# Reading the interface of a minibinder for a beta-lactamase hydrolase-like protein

The starting design is an 89-residue helical minibinder that lies against its target mainly through its N-terminal loop, helix 1 and helix 3. The target is the phosphatase-like domain of a beta-lactamase hydrolase-like protein from Rhodospirillales. All structures and outcomes here are computed, and none has been confirmed by experiment.

Target sequence: MTERIKVTDRYTIEKTPPTEDRVGHLSREGYRSLVNLRTHGEQNEVLSPGEEGKVADAHGLAYLNIPVSPQDINHDTADRFHDEVSRLPGPVAIHCASGRRAGLFTFIHVGRQLDMDGHEAATHAESHGYEFASPGAREFLRSAVDNHERDPEP

Starting design: MPDPKNYTINDFLEGIWRLIVRELGDRNVSDEELRRVMERAAEEVQRRLRIKEPPSPDYTQLLFAYFRRRYARYREWMRRLRRRRGGRR

Co-folded model of the target and the binder:
């Protein structure tokens, strides 16, 4: 219940790093992709990102590791996340250590995909129970969504 | 059509969009009619992509907000395109 946030029907934040068994359960629940935002060697690592990728592959999940340091939240990472995750087959499960990084980038991603403005995207995150780490993190989300270059033609 | 296990969010959104444009072209319609057309399009795309559950009510509201904005831009783009073609002599 508090172990995940469903951002939309297609994007789910897992609030803890998955065990090997949990990766299998995600596949059986119908997830098609797994995204890991942890860096290598983070504390309480159950599977390294490389090991997790092998487990995901064994269960038929597309796998993507975008290492994100909690100390280095930046727009280039939001852009990379948006570009690469948009190419993944859904539904997509996204995790880091606690869900804070995963939620931040996923709500930016969805706000961009659905052409929200930054305030709409921040409100969307809060309405799903996402708690920003700071007012600065909320402002980061707002600016990352507001500054996204939109397709000028439909 | 993409393999269902390789389906992306863009395949879903673009599939719905194509059906909206097929049905409405660039007509000026009410929000209510646009929502109905969008909901039918979403159902059809879900069938094609073998997505088992209908969109949740919250997700449907987000989708409608998105397609309402996109349709407004499309109508303006089509209006401009017709002016360029008509203005070519």
């Amino acid at each position: 219940m508090t172990e995940r946030i469903k951002v939309t029907d297609r994007y789910t934040i897992e609030k803890t790093p998955p065990t090997e068994d949990r990766v299998g359960h995600l596949s059986r629940e119908g997830y098609r992709s797994l995204v890991n935002l942890r860096t290598h060697g983070e504390q309480n690592e159950v599977l390294s990102p490389g090991e997790e990728g092998k487990v995901a592959d064994a269960h038929g999940l597309a796998y993507l590791n975008i290492p994100v340091s909690p100390q280095d939240i930046n727009h280039d990472t939001a852009d990379r996340f948006h570009d690469e995750v948009s190419r993944l087959p859904g539904p997509v499960a996204i995790h880091c250590a606690s869900g804070r990084r995963a939620g931040l980038f996923t709500f930016i991603h969805v706000g961009r995909q659905l052409d929200m403005d930054g305030h709409e995207a921040a409100t969307h995150a809060e309405s799903h129970g996402y708690e920003f780490a700071s007012p600065g993190a909320r402002e980061f989300l707002r600016s990352a969504v507001d500054n996204h270059e939109r397709d000028p033609e439909p | 059509m993409p393999d269902p296990k390789n389906y992306t969010i863009n395949d879903f959104l673009e599939g719905i969009w194509r059906l909206i444009v097929r049905e409405l072209g660039d007509r000026n319609v009410s929000d209510e009619e646009l929502r109905r057309v969008m909901e039918r399009a979403a159902e059809e795309v879900q069938r094609r992509l073998r997505i088992k559950e209908p969109p949740s009510p919250d997700y449907t509201q987000l989708l409608f907000a998105y397609f309402r904005r996109r349709y407004a831009r499309y109508r303006e783009w089509m209006r401009r395109l017709r002016r360029r073609r008509g203005g070519r002599r």

The binder's Tyr7, Ile9 and Phe12 gather around target Arg10, while its Ser56 and Tyr59 meet target Asp9. Further along helix 3, Leu62 and Tyr66 cover target Leu114, Arg69 and Arg73 pair with target Asp115, and Tyr74 and Trp77 rest on target Pro154.

Mutations always refer to the binder. Each variant is made from the running best, initially the starting design, and compared with it.

## Around the target's Asp9 and Arg10

What happens with Phe12Leu/Tyr59Phe, in helices 1 and 3?

Result: The variant ranks far worse. Leu12 lacks the packing that Phe12 makes against target Arg10, while Phe59 still lies against target Thr8 and Asp9. An aromatic ring offers arginine a broad face, so losing it may matter, but the missing hydroxyl at position 59 could also contribute.

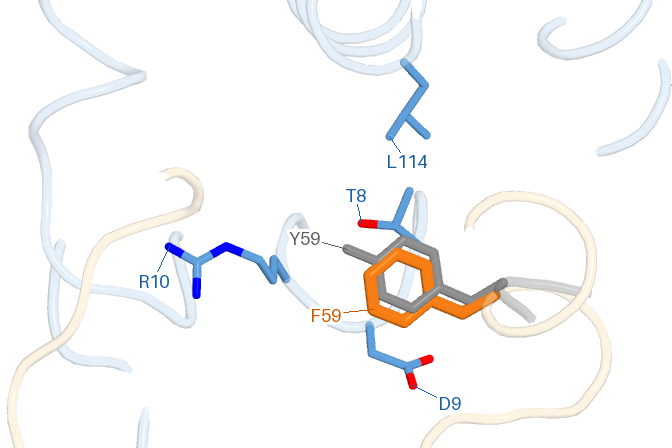
Tyr59Phe beside target Thr8, Asp9, Arg10 and Leu114, with the old side chain gray, the new one orange and target residues blue. These views use one predicted model apiece and draw its polar contacts as dashes; a bond that most other predictions lack is treated as absent in the text.

How does the binder fare with rings added to its loops by Asn6Tyr/Pro55Phe?

Result: Predicted affinity is essentially unchanged. Position 6 only grazes the target before and after, as does position 55. Elsewhere, binder Trp17 reaches target Pro154, and binder Tyr7 loses its hydrogen bond to target Arg10.

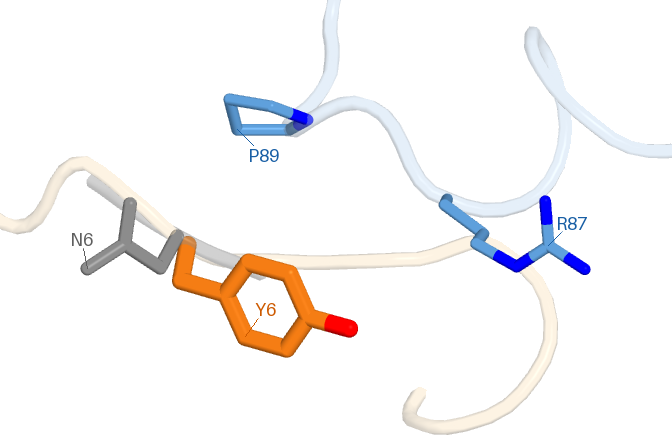
Asn6Tyr with target Arg87 and Pro89.

What about Ile51Phe/Pro55Thr, both in the loop before helix 3?

Result: This is expected to be a much weaker binder. Thr55 gains a backbone hydrogen bond to target Asp9, but Phe51 gives up isoleucine's light touch on target Arg10. Binder Tyr7 also loses its packing on that arginine and its backbone bond to target Gly90, suggesting a disturbance beyond the mutated loop.

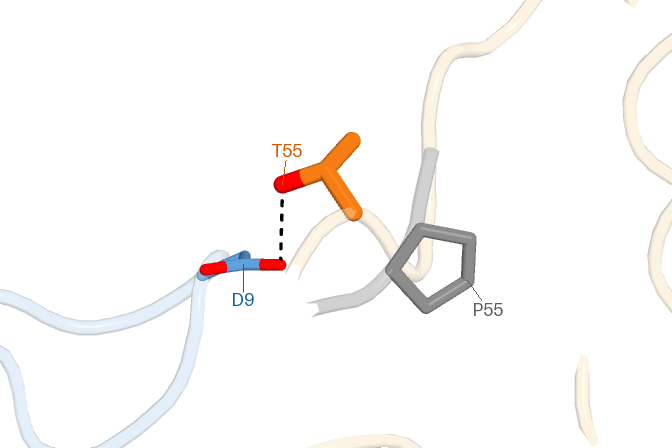
Pro55Thr with target Asp9.

And Pro55Leu on its own?

Result: It ranks better and becomes the running best. Leu55 only brushes target Asp9 and Arg10, but binder Ile51 and Tyr59 now pack against the arginine. Replacing rigid proline with leucine may let these neighbours settle around its long side chain.

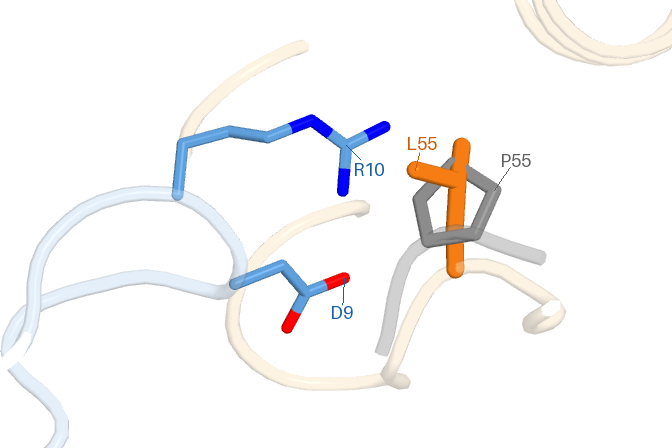
Pro55Leu with target Asp9 and Arg10.

What does Tyr7Leu do in the N-terminal loop?

Result: Predicted affinity is lower. Leu7 bonds to target Arg10 through its backbone, replacing tyrosine's side-chain hydrogen bond, and the backbone link to target Gly90 disappears. Binder Ile51 and Tyr59 also stop packing on the arginine, so tyrosine may help organize this patch.

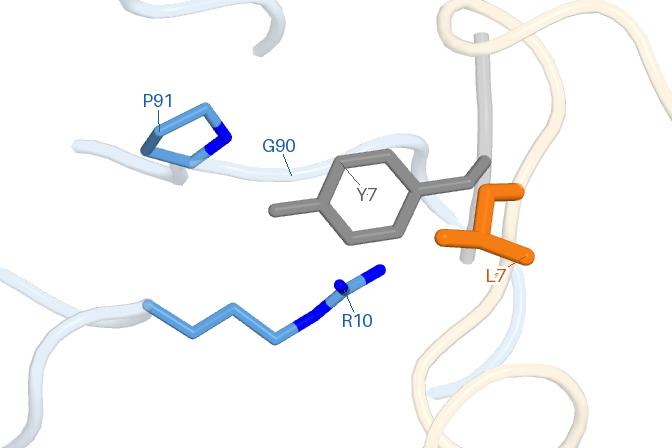
Tyr7Leu with target Arg10, Gly90 and Pro91.

## Helix 1 and positions farther afield

Does Met78Arg, late in helix 3, make a difference?

Result: The ranking hardly moves. Neither side chain makes lasting contact with the target, which probably leaves the added charge nothing to act on.

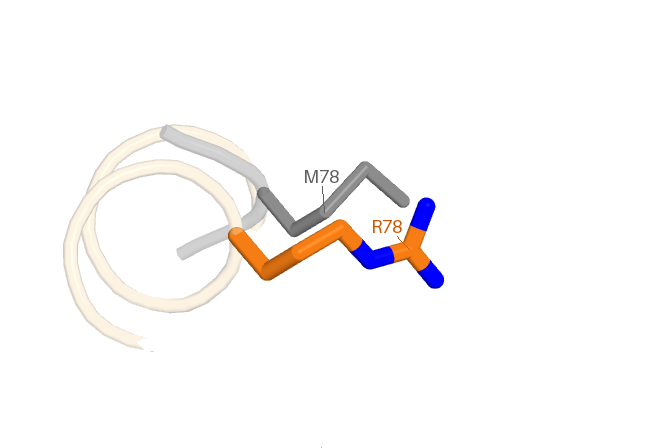
Met78Arg, with no target residue near enough to draw.

What follows from Ile9Asp/Gln46Leu, in helices 1 and 2?

Result: The variant ranks about level with the running best. Ile9 packs against target Arg10, Tyr11 and Gln113; Asp9 in the binder forms a salt bridge to the arginine and a hydrogen bond to the glutamine. Leu46 drops a faint contact with that arginine, and binder Tyr7 and Ile51 lose their interactions with it. Gains and losses may cancel.

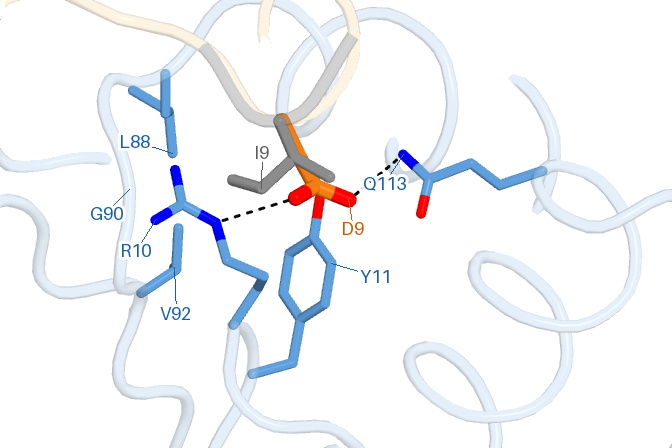
Ile9Asp with target Arg10, Tyr11 and Gln113 among its neighbours.

How does Ile9Thr/Asp58Glu compare?

Result: Predicted affinity is higher, and both mutations join Pro55Leu in the running best. Threonine is branched like isoleucine and keeps its packing, while adding hydrogen bonds to target Arg10 and Tyr11. Glu58 reaches target His128, whereas the shorter aspartate has no steady partner. Binder Asn10 also gains a bond to target Gln113, and binder Tyr7 now bonds to target Arg10 through its backbone. Neither mutation can be credited alone.

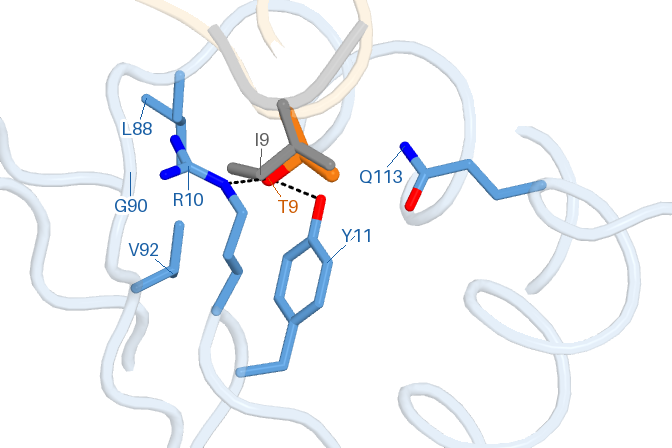
Ile9Thr with target Arg10, Tyr11 and Gln113 among its neighbours.

What comes of Thr9Asp/Asn28Asp?

Result: A weaker binder is expected. The new aspartate at position 9 makes a salt bridge to target Arg10, but binder Tyr7 loses its backbone bond to that residue, and binder Asn10 its bond to target Gln113. Loop position 28 stays out of contact. Neither variant with aspartate at position 9 improves, suggesting that the salt bridge comes at a cost to nearby interactions.

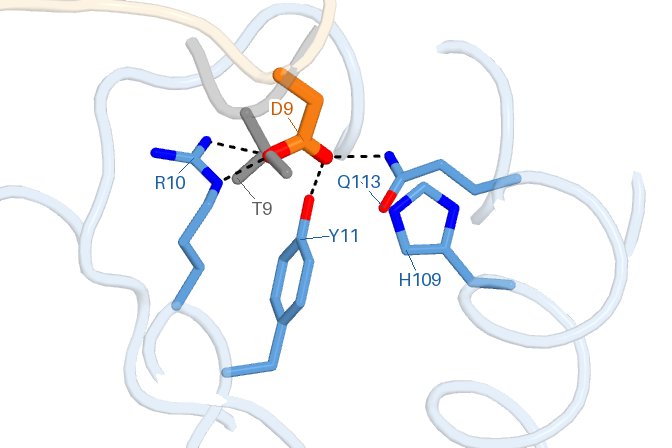
Thr9Asp with target Arg10, Tyr11, His109 and Gln113.

## Helix 3 and its neighbours

How does helix 3 respond to Glu58Ala/Leu62Phe?

Result: The design ranks far worse, and it sits differently on the target. Ala58 cannot keep the hydrogen bond to target His128 and lies against target Ser127 instead. Phe62 keeps target His124 but trades target Leu114 for Met116, Glu120 and Thr123. The ring may be too bulky for leucine's place, though the lost bond could also matter.

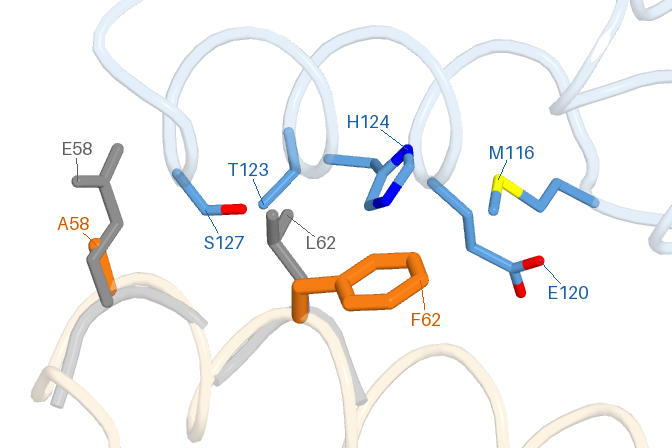
Leu62Phe and Glu58Ala with target Met116, Glu120, Thr123, His124 and Ser127, the old binder laid onto the new pose.

What is the effect of Leu49Ala/Tyr59His?

Result: Predicted affinity falls. His59 hydrogen-bonds to target Asp9 but lacks tyrosine's packing on target Arg10. In helix 2, position 49 swaps a slight touch on that arginine for a backbone bond to target Arg32. Binder Tyr7 and Thr9 lose their bonds to target Arg10, so the new polar contacts seem not to repay the losses there.

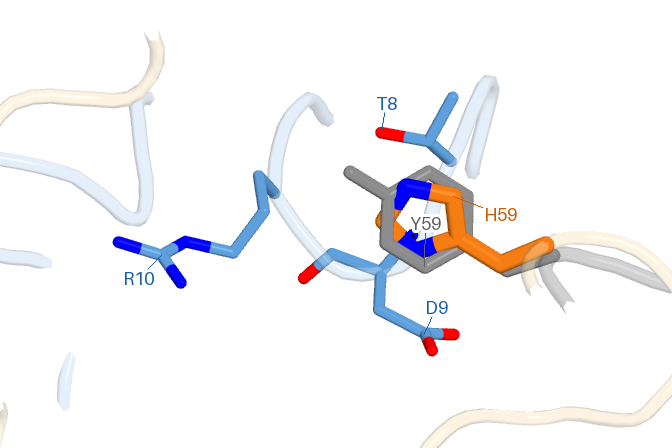
Tyr59His with target Thr8, Asp9 and Arg10.

Where does Phe12Ala/Leu49Ile land?

Result: It ranks worse. Ile49 skims target Arg10 just as leucine does, while Ala12 loses the ring's packing against it. Position 12 is the likelier cause, consistent with the earlier variant carrying Phe12Leu.

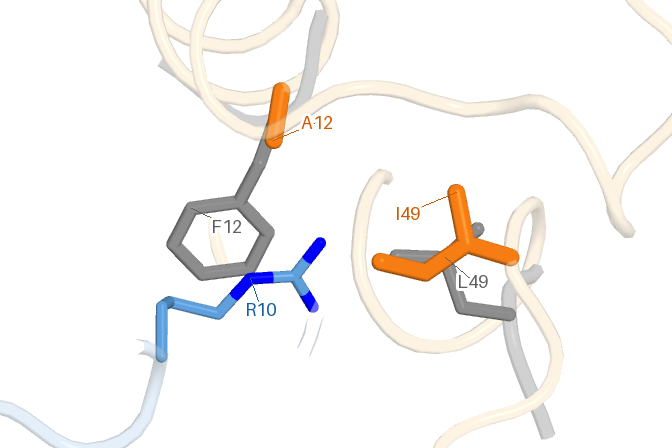
Leu49Ile and Phe12Ala with target Arg10.

What if two tyrosines change, in Tyr59Phe/Tyr74Glu?

Result: Predicted affinity is much lower. Phe59 keeps the same packing partners, but Glu74 loses contact with target Pro154, and binder Tyr7 and Thr9 lose their bonds to target Arg10. Both variants containing Tyr59Phe do badly, hinting at a role for the hydroxyl that its contacts do not reveal.

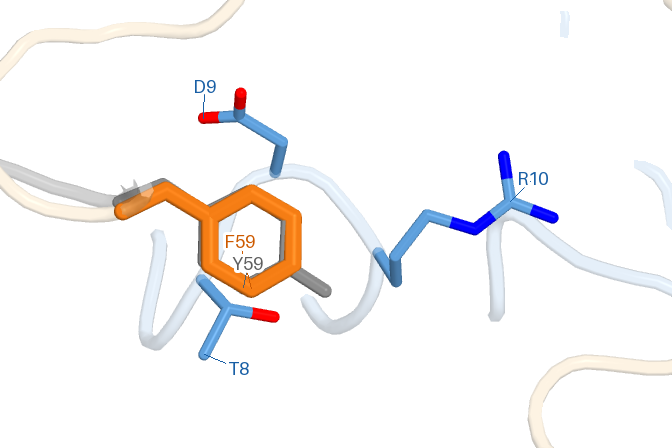
Tyr59Phe with target Thr8, Asp9 and Arg10.

And Tyr74His alone?

Result: The ranking stays about the same. His74 gives up the packing on target Pro154 and merely brushes target Glu153. That packing therefore looks dispensable, although glutamate's charge in the previous variant could carry a separate cost.

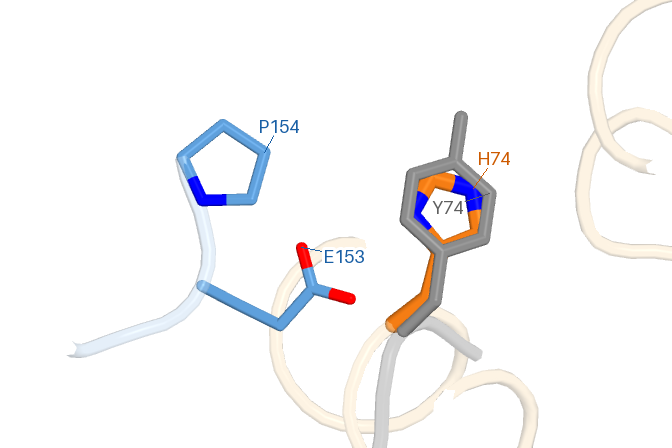
Tyr74His with target Glu153 and Pro154.

## The target's Asp115 and the N-terminal loop

What does Leu49Phe/Arg69Gln bring?

Result: It ranks far worse, and the prediction cannot place the binder reliably. In the running best, Leu49 scarcely meets the target, whereas Arg69 bonds to the backbone of target Leu114 and Asp115 and forms a salt bridge with target Glu120. Shorter, neutral glutamine is unlikely to replace that network, though added bulk at position 49 may contribute.

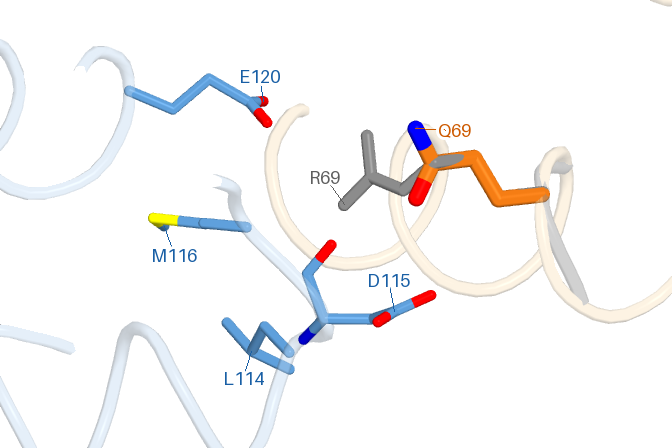
Arg69Gln with target Leu114, Asp115, Met116 and Glu120, the variant laid onto the earlier design's pose.

How do Lys5Arg/Asn10Asp play out near the N-terminus?

Result: Predicted affinity holds steady. Lys5 only grazes target Arg32; Arg5 packs against it but brings like charges close, perhaps offsetting the gain. Asp10 preserves asparagine's hydrogen bond to target Gln113.

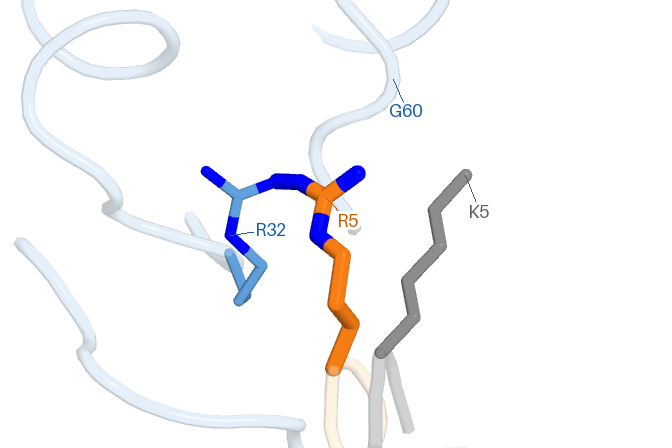
Lys5Arg with target Arg32 and Gly60.

What happens with Asn6Tyr/Tyr66Asp?

Result: A much weaker binder is expected, with no dependable placement on the target. Tyr66 normally covers target Leu114 and Asp115, so aspartate would remove a broad packing surface and put a negative charge near another. Asn6Tyr, at the fringe, appeared earlier in a neutral variant, making position 66 the likelier cause.

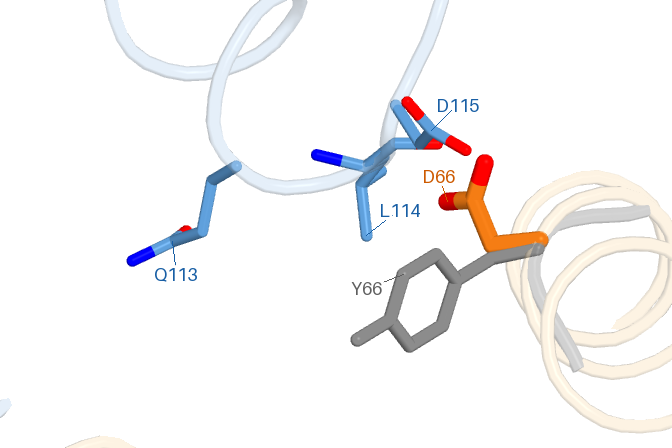
Tyr66Asp with target Gln113, Leu114 and Asp115, the variant laid onto the earlier design's pose.

## What this target wants

The best design overall carries Ile9Thr/Pro55Leu/Asp58Glu. It ranks far better than the start, and its interface is predicted with confidence.

Final design: MPDPKNYTTNDFLEGIWRLIVRELGDRNVSDEELRRVMERAAEEVQRRLRIKEPLSPEYTQLLFAYFRRRYARYREWMRRLRRRRGGRR

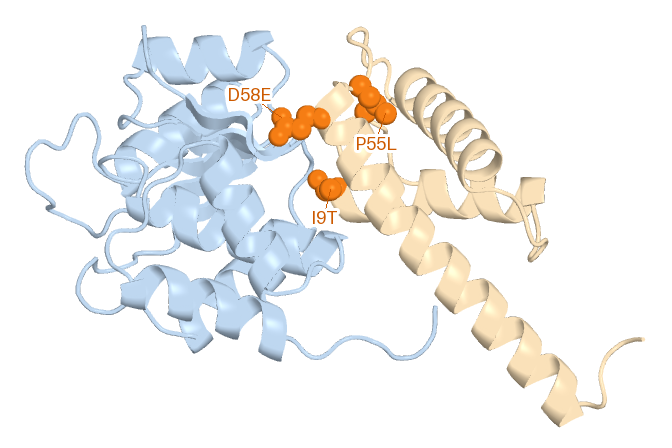
The final complex, with the target pale blue, the binder pale orange and the side chains that differ from the start as orange spheres.

The predictions favor surrounding target Arg10 with packing and hydrogen bonds, using the binder's Tyr7, Phe12 and Tyr59 and a small, polar, branched residue such as Thr9. They also favor leucine at position 55, near where binder Ser56 bonds to target Asp9.

Along helix 3, they favor a glutamate at 58 that reaches target His128, leucine at 62 and an aromatic at 66 against target Leu114, and arginine at 69 facing target Glu120 and the nearby backbone. Most of these preferences are inferred from paired mutations.

Binder positions 5, 6, 10, 74 and 78 appear more forgiving. The predictions argue against shrinking the aromatics around target Arg10, enlarging Leu62, placing an acid at 66 or removing the charge at 69. They also discourage adding a salt bridge or hydrogen bond at the expense of the contacts already around target Arg10.